Interviewer: How does an antibody grip a surface that mixes acidic side chains with leucine, phenylalanine and proline? That is the problem posed by this EfeO-type cupredoxin-like domain-containing protein from Azospirillum.

The target sequence: MSAAASPTLAGDDPSFIIEFNDGTMSPQRLEVPADTRFELRLVNKGRTPAEFESLPLRKEKVLAPESESFMVIKGLDPGEYPFFDDFHPEAPPAVLVAK

The starting antibody Fv: VH: EVQLQESGPSLVKPSQTLSLTCSVTGDSVTRNYWSWIRKFPGNKLEYMGYIGVLGETSYHPSLKSRISITRDTSKNQYYLQLNSVTTEDTATYYCARFSFDYWGQGTSVTVSS VL: DIVLTQSPATLSVTPGDSVSLSCRASQSIDEKLHWYQQKSHESPRLLIKYASYLMSGIPSRFSGSGSGTDFTLSINSVETEDFGMYFCQQKINGQYTFGGGTKLEIK

Predicted structure:
């Protein structure tokens, strides 16, 4: 009796990474597909809390030190979607670019 | 090292337009979000609105018909314009970086005949 | 619209006392509540983000707790420099509401 195989490639969302490190965010400009559901993986490499916050996306996620999280973003219209780390306001805002 | 400083008139007559300037040093008005807040007599704080990285604005609903926030990137300043003021607009006005980690010193504005 | 209700309006204490300040939201805001201090003749200062995260440089006698609708700012052993106004604030999608404030004053 073979176990039913799960589709390993079908339906997987594209995944993108944003890294936070005690007042830095990388990349500063992240291209994502427009009109497509995708996953953002949020990685805090710093020793202080960080936050992904985007006003146009209406999303925020707090990250404990040295932690990871993720969120799913439902299809975005083409355009720019700034985001910032409210725990480190000295860090310049970065941007998601939906194309 | 970020510093904000409000400037403008301390007295405005009813029905006139209140215009204030926030001068920013140590950061850029195009690289962050910048807000206006006011504190009424009696110590109540009211968030008024912001201007963002792309020049986009968002305003408190109670002010939406009367408020405008703009910026001048060459001077590294942003501005508050509040139309048709009444005595109820008498307050101390603050500019602040959106995270509220840096505030100006505040400027007292009285609306009176 | 979310309304934040702070109580008591005034709290009179002697230095060394421990106190708790209350903030209640009209609907759940999860942990998205922030605390500010404003001393006389100063601009507001951010103390705590997200109900319980103490900002760098803020004394450890300050702490915050709560989630949903009920939030508390605690000051363990009040010092003379702590007297002033305390505001809670929520921010969701660029819309902000401040509570009415609690005045902490010397008895």
């Amino acid at each position: 009796m073979s176990a039913a195989a799960s589709p390993t490639l079908a339906g997987d969302d594209p995944s993108f990474i944003i890294e936070f490190n005690d007042g830095t965010m990388s990349p500063q400009r992240l291209e994502v597909p427009a009109d497509t559901r995708f996953e953002l993986r949020l990685v805090n490499k710093g020793r202080t809390p960080a936050e992904f916050e985007s006003l146009p996306l209406r999303k925020e996620k707090v990250l404990a030190p040295e932690s990871e999280s993720f969120m799913v973003i439902k299809g975005l219209d083409p355009g720019e979607y700034p985001f910032f780390d409210d725990f480190h306001p000295e860090a310049p805002p970065a941007v998601l670019v939906a194309k | 090292e970020v510093q904000l400083q409000e400037s403008g008139p301390s007295l405005v007559k009813p029905s006139q337009t209140l215009s204030l300037t926030c001068s920013v040093t140590g950061d850029s008005v195009t690289r962050n979000y910048w807000s206006w807040i006011r504190k009424f007599p009696g110590n109540k704080l009211e968030y008024m609105g912001y201007i963002g990285v792309l020049g986009e604005t968002s305003y408190h609903p109670s002010l939406k018909s009367r408020i405008s926030i703009t910026r001048d990137t060459s001077k590294n300043q942003y501005y508050l314009q509040l139309n048709s003021v009444t005595t109820e607009d008498t307050a101390t006005y603050y500019c602040a970086r959106f995270s509220f980690d840096y505030w100006g010193q505040g400027t007292s504005v009285t609306v009176s005949s | 619209d979310i309304v934040l209700t702070q109580s008591p309006a005034t709290l009179s204490v002697t230095p060394g006392d421990s106190v708790s300040l209350s903030c209640r939201a009209s609907q759940s805001i999860d942990e998205k509540l922030h605390w500010y201090q404003q001393k006389s003749h100063e601009s507001p200062r951010l103390l705590i983000k997200y109900a319980s995260y103490l900002m760098s440089g803020i004394p450890s006698r300050f702490s915050g707790s709560g989630s949903g609708t009920d939030f508390t700012l605690s000051i363990n052993s009040v010092e003379t420099e702590d007297f002033g106004m305390y505001f809670c604030q929520q921010k969701i999608n660029g819309q902000y509401t401040f509570g009415g404030g609690t005045k902490l004053e010397i008895k």

Designer: All structures and binding outcomes here are computed, not measured. Numbering is sequential along each chain. Antibody residues are always marked heavy or light, and the rest are the target's.

Interviewer: What does heavy Asn32Glu/Phe98Met do?

Designer: The asparagine rests on Pro93, the phenylalanine on Leu55 and Phe84. Predicted affinity decreases sharply. No reliable pose emerges, but losing a ring and adding an acid near Glu90 could both hurt.

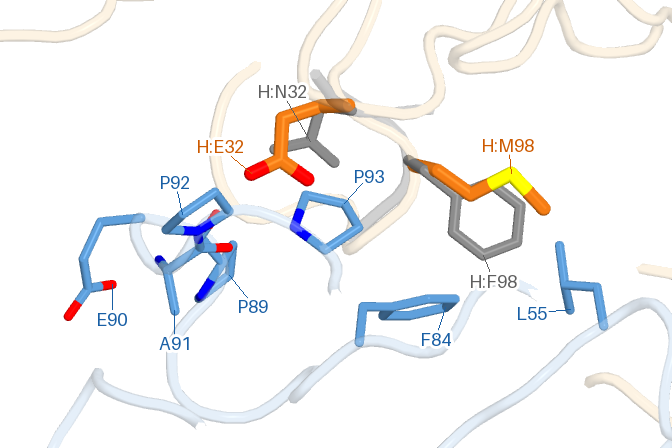
Heavy Asn32Glu/Phe98Met overlaid on the earlier pose near Leu55, Phe84 and Pro93, with old side chains gray, new ones orange and target residues blue. The close-ups each come from a single predicted structure, whose polar contacts are dashed; the text goes by what most predictions agree on, which may be fewer bonds.

Interviewer: And heavy Tyr50Asn with light Tyr50Asn/Tyr53Leu?

Designer: Heavy Tyr50 touches Leu55. Both light tyrosines cover Val62 and Phe87, and light Tyr50 hydrogen-bonds to Glu51 and Glu60. This candidate is expected to reduce affinity greatly. Its placement is uncertain; probably too much aromatic surface disappears.

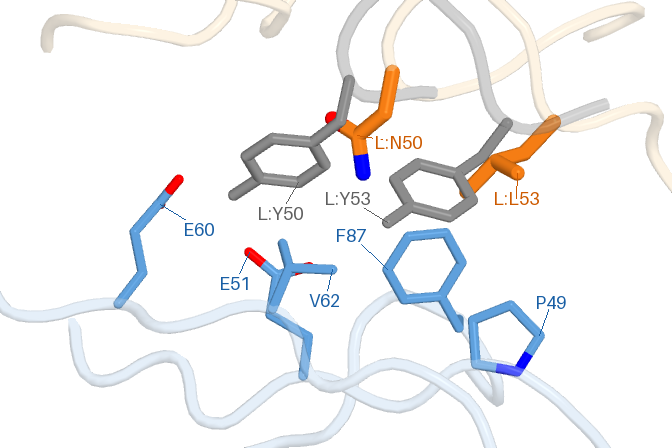
Light Tyr50Asn/Tyr53Leu beside Glu51, Val62 and Phe87.

Interviewer: What about heavy Asn32Arg with light Gly94Gln?

Designer: The asparagine touches Pro93, and the glycine grazes Leu55. Predicted affinity increases, making this the best design so far. Arginine hydrogen-bonds to the backbone of Pro89, Glu90 and Ala91, while glutamine lies against Leu55 and bonds to its backbone. Either gain may outweigh light Lys91's lost salt bridge to Glu53.

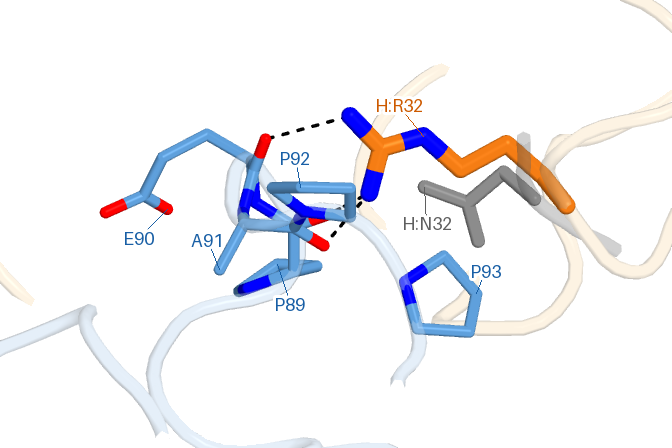
Heavy Asn32Arg beside Pro89, Glu90 and Ala91.

Interviewer: From there, heavy Arg32Asn with light Gln94Asn?

Designer: Replacing both of those backbone partners is expected to reduce affinity. Heavy Asn32 returns to Pro93, and light Asn94 only brushes Arg58. The shorter side chains apparently cannot reach the same backbone groups.

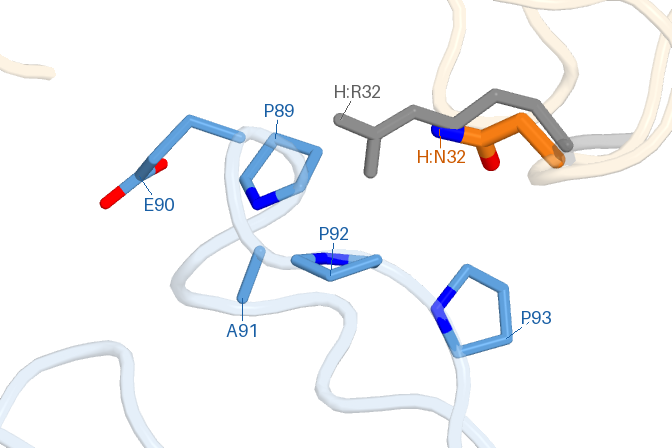
Heavy Arg32Asn beside the Pro89 to Pro93 loop.

Interviewer: How does heavy Ser99Arg with light Lys49Arg fare?

Designer: The serine hydrogen-bonds to Asp86 and touches Pro89; the lysine forms a salt bridge with Asp86. Predicted affinity holds about level, so neither substitution is kept. Heavy Arg99 meets Phe84, Asp86, Pro89 and Ala91, and light Arg49 bonds to Asp86's backbone. Losses elsewhere, including heavy Phe98's contact with Phe84, may offset the gains.

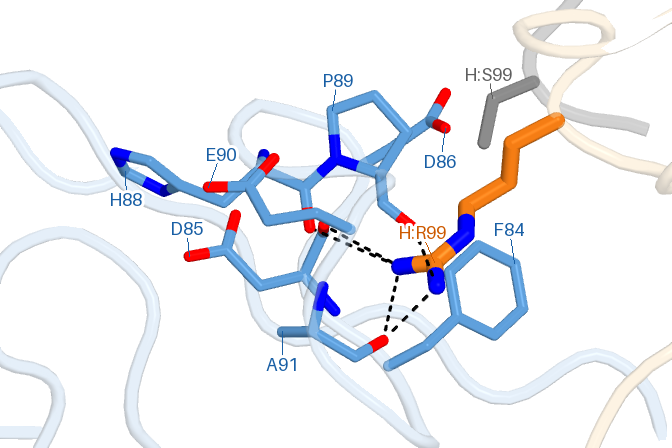
Heavy Ser99Arg near Phe84, Asp86 and Ala91.

Interviewer: And heavy Arg97Ser with light Tyr50Asn?

Designer: The arginine skims Pro89 and Glu90, whereas the tyrosine engages Glu51, Val62 and Phe87. Predicted affinity decreases steeply. Serine makes no stable contact, and asparagine retains only Phe87. The tyrosine's loss seems the likelier cause, though it is not isolated.

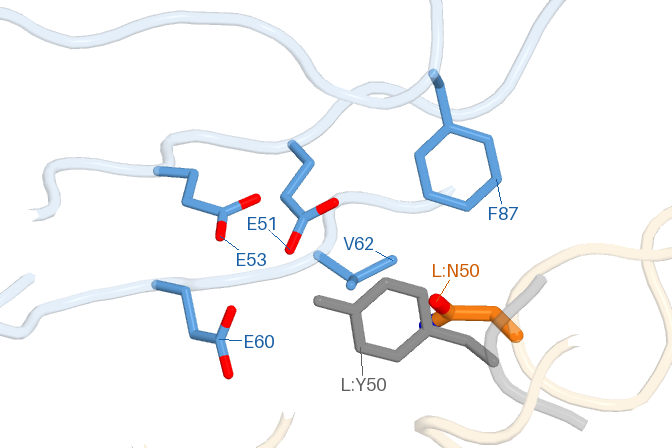
Light Tyr50Asn near Glu51, Val62 and Phe87.

Interviewer: What about heavy Val53Ile/Phe98Tyr with light Ile29Val?

Designer: Heavy Val53 touches Pro82, heavy Phe98 covers Leu55 and Phe84, and light Ile29 has no lasting target contact. The set is expected to enhance affinity and carries forward. Heavy Ile53 also reaches Pro93, heavy Tyr98 keeps the ring contacts, and light Val29 stays off the target. Fuller packing may contribute.

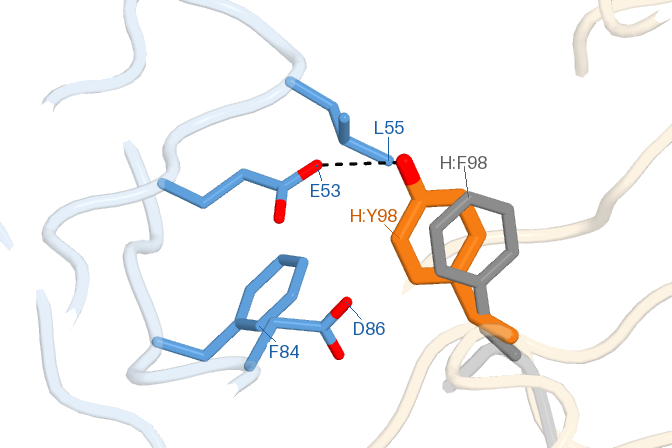
Heavy Phe98Tyr among Glu53, Leu55, Phe84 and Asp86.

Interviewer: Then heavy Tyr50Phe/Tyr98Phe?

Designer: Both tyrosines lie against Leu55, and heavy Tyr98 also meets Phe84. Predicted affinity decreases. The phenylalanines keep those partners, so at least one hydroxyl seems useful, for reasons the contacts do not reveal.

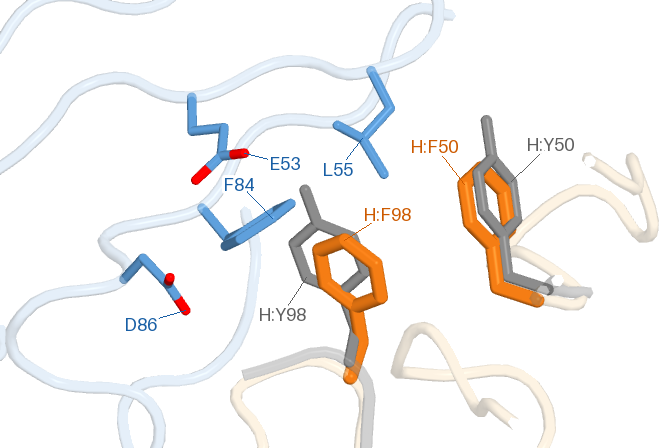
Heavy Tyr50Phe/Tyr98Phe around Leu55 and Phe84.

Interviewer: What happens with heavy Arg31His/Tyr50Leu/Leu54Trp?

Designer: The arginine grazes Pro92 and Pro93, the tyrosine covers Leu55, and the leucine meets Glu80 and Pro82. A large decrease in affinity is predicted. Histidine stays peripheral and tryptophan keeps both partners, but heavy Leu50 scarcely reaches Leu55. Uncovering that hydrophobic residue is one plausible cost.

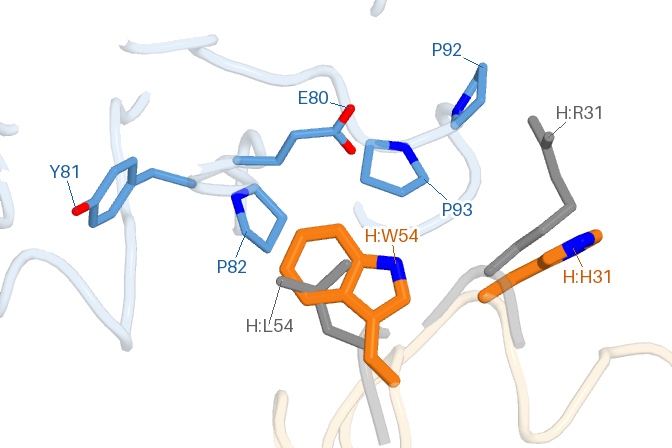
Heavy Arg31His/Leu54Trp near Glu80, Pro82 and Pro93.

Interviewer: And light Met55Glu/Tyr96Ala?

Designer: The methionine has no stable target contact, and the tyrosine only skims Leu55. Predicted affinity increases, giving a new best design so far. Neither replacement holds the target, so the effect may be indirect: light Lys32 gains a salt bridge to Glu51 and contact with Val62, while light Lys49 trades its Asp86 bonds for Phe87's backbone.

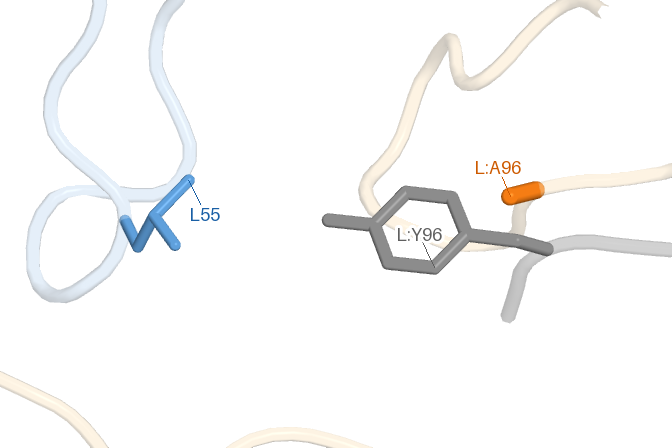
Light Tyr96Ala beside Leu55.

Interviewer: How about heavy Ser99Asn with light Lys32Arg?

Designer: The serine engages Asp86 and Pro89; the lysine bridges Glu51 and Glu60 and touches Val62. This pair is expected to reduce affinity. Arginine keeps both salt bridges but leaves Val62, and asparagine loses the Asp86 hydrogen bond. Neighboring tyrosines shed contacts too, suggesting a poorer fit.

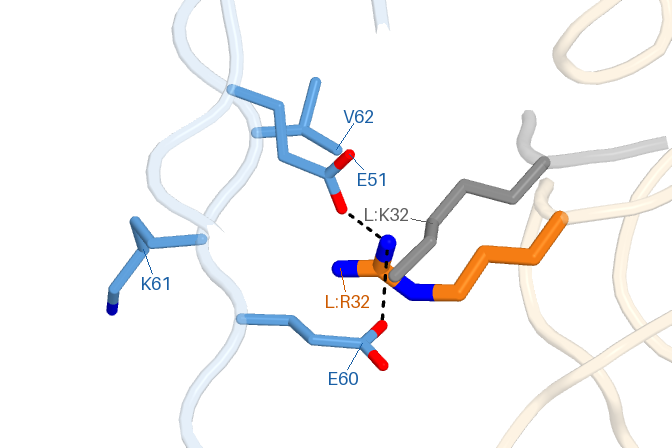
Light Lys32Arg near Glu51, Glu60 and Val62.

Interviewer: What does heavy Tyr98Asn with light Gln94Glu do?

Designer: Both original residues hold Leu55, and the tyrosine also touches Phe84. Predicted affinity decreases markedly. Asparagine finds no steady partner and glutamate merely brushes Arg58, so the loosened grip around Leu55 is probably responsible.

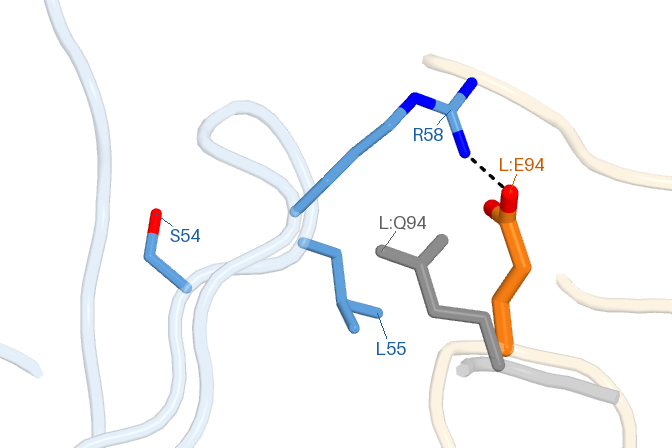
Light Gln94Glu beside Leu55 and Arg58.

Interviewer: And heavy Arg32Ile/Leu54Met?

Designer: The arginine bonds to the backbone from Pro89 to Ala91, and the leucine rests on Pro82. Expected affinity is essentially unchanged, and the pair is not adopted. Isoleucine meets Phe84, and methionine keeps Pro82. Heavy Arg31 takes over the bonds to Pro89 and Ala91, which may compensate.

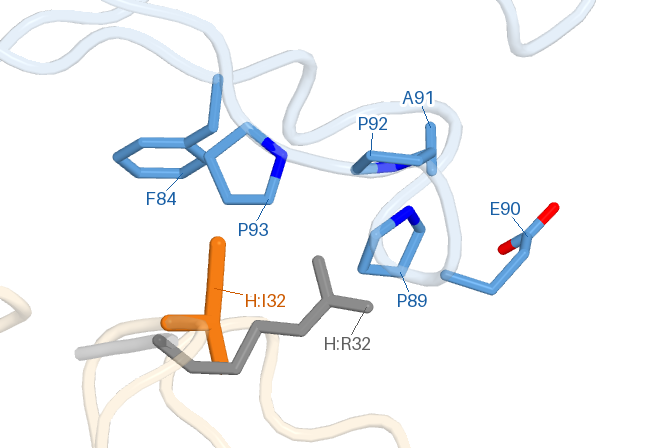
Heavy Arg32Ile near Phe84, Pro89 and Ala91.

Interviewer: What about heavy Tyr98Glu/Ser99Ala?

Designer: The tyrosine covers Leu55 and Phe84, and the serine meets Asp86 and Pro89. These substitutions are expected to reduce affinity severely. There is no dependable pose, but a carboxylate probably suits this acid-flanked hydrophobic patch poorly, and alanine lacks serine's hydroxyl.

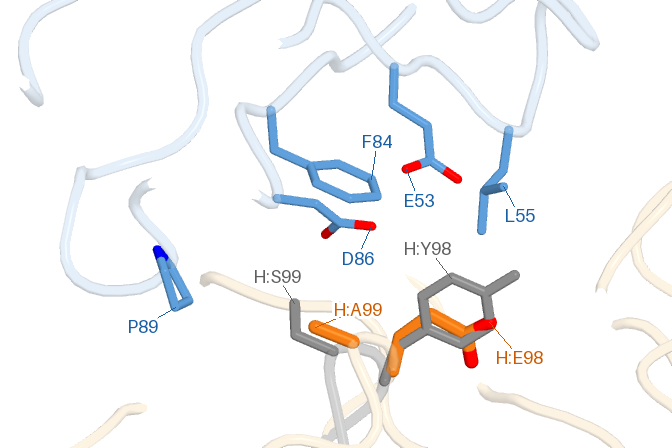
Heavy Tyr98Glu/Ser99Ala near Leu55, Phe84 and Asp86.

Interviewer: How does heavy Tyr33Ile with light Tyr53Met fare?

Designer: Heavy Tyr33 lies on Leu55 and Phe84, light Tyr53 on Pro49 and Phe87. Predicted affinity decreases greatly. The replacements keep those partners, but light Lys32, light Lys49 and light Tyr50 lose packing. Flat rings may seat the interface in a way other hydrophobic shapes cannot.

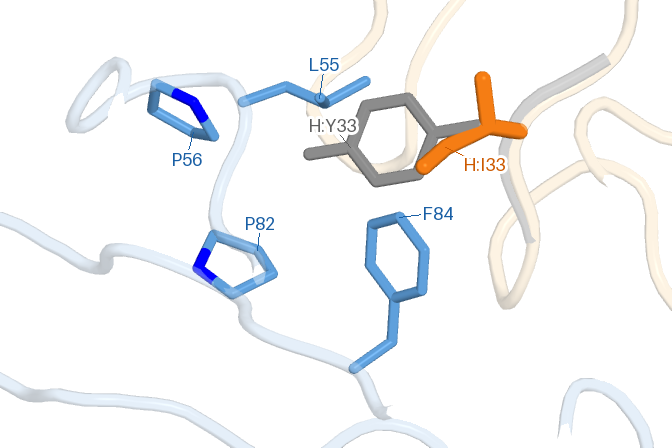
Heavy Tyr33Ile beside Leu55 and Phe84.

Interviewer: And heavy Arg32Asn/Ser99Gly?

Designer: The arginine holds the backbone from Pro89 to Ala91, and the serine bonds to Asp86. Here predicted affinity decreases sharply. Both replacements only graze the target, and heavy Tyr98 leaves Phe84. Releasing two anchors on one loop is the likely reason.

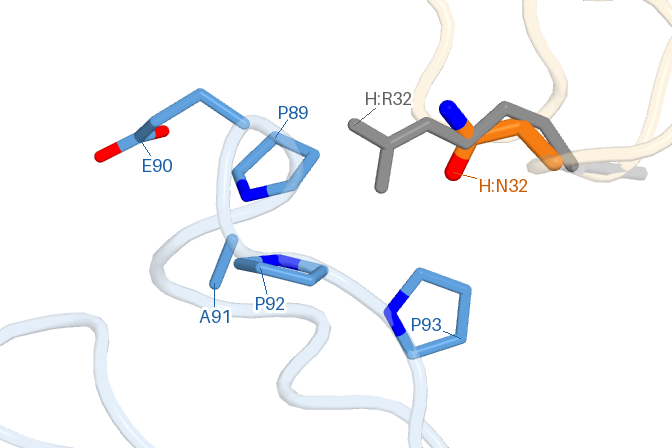
Heavy Arg32Asn near Pro89, Ala91 and Pro93.

Interviewer: Which design is best overall?

Designer: The one combining heavy Asn32Arg/Val53Ile/Phe98Tyr with light Ile29Val/Met55Glu/Gly94Gln/Tyr96Ala. Its interface is confidently modelled, and its predicted affinity is far above the starting design's.

Its sequence: VH: EVQLQESGPSLVKPSQTLSLTCSVTGDSVTRRYWSWIRKFPGNKLEYMGYIGILGETSYHPSLKSRISITRDTSKNQYYLQLNSVTTEDTATYYCARYSFDYWGQGTSVTVSS VL: DIVLTQSPATLSVTPGDSVSLSCRASQSVDEKLHWYQQKSHESPRLLIKYASYLESGIPSRFSGSGSGTDFTLSINSVETEDFGMYFCQQKINQQATFGGGTKLEIK

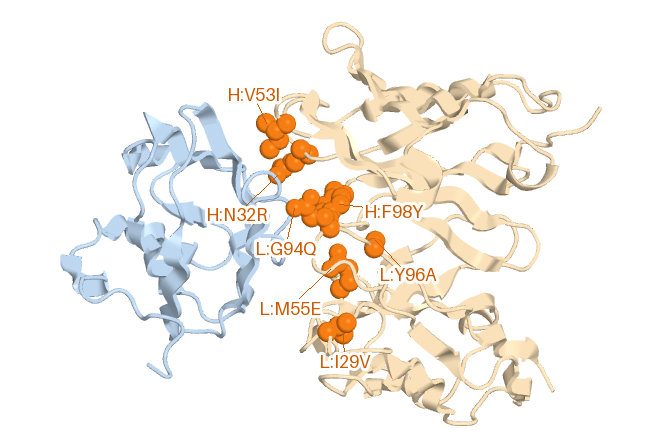
The final complex, with the target pale blue, the antibody pale orange and substituted side chains as orange spheres.

Interviewer: What does this target want from a binder?

Designer: The predictions favor aromatic cover on two patches: tyrosines at heavy 33, 50 and 98 around Leu55 and Phe84, and at light 50 and 53 around Phe87. Aliphatic side chains at heavy 53 and 54 suit Pro82.

Around these, they favor hydrogen-bond donors of suitable reach: heavy Arg32 for the backbone from Pro89 to Ala91, although heavy Arg31 can stand in, light Gln94 for Leu55's backbone, and heavy Ser99 for Asp86. Lysines at light 32 and 91 pair with the acids Glu51, Glu60, Glu53 and Asp86.

They disfavor replacing those tyrosines with nonaromatic residues, shortening the donors without compensation, and placing glutamate at heavy 32, heavy 98 or light 94. Because every candidate combines substitutions, each single-position preference remains an inference.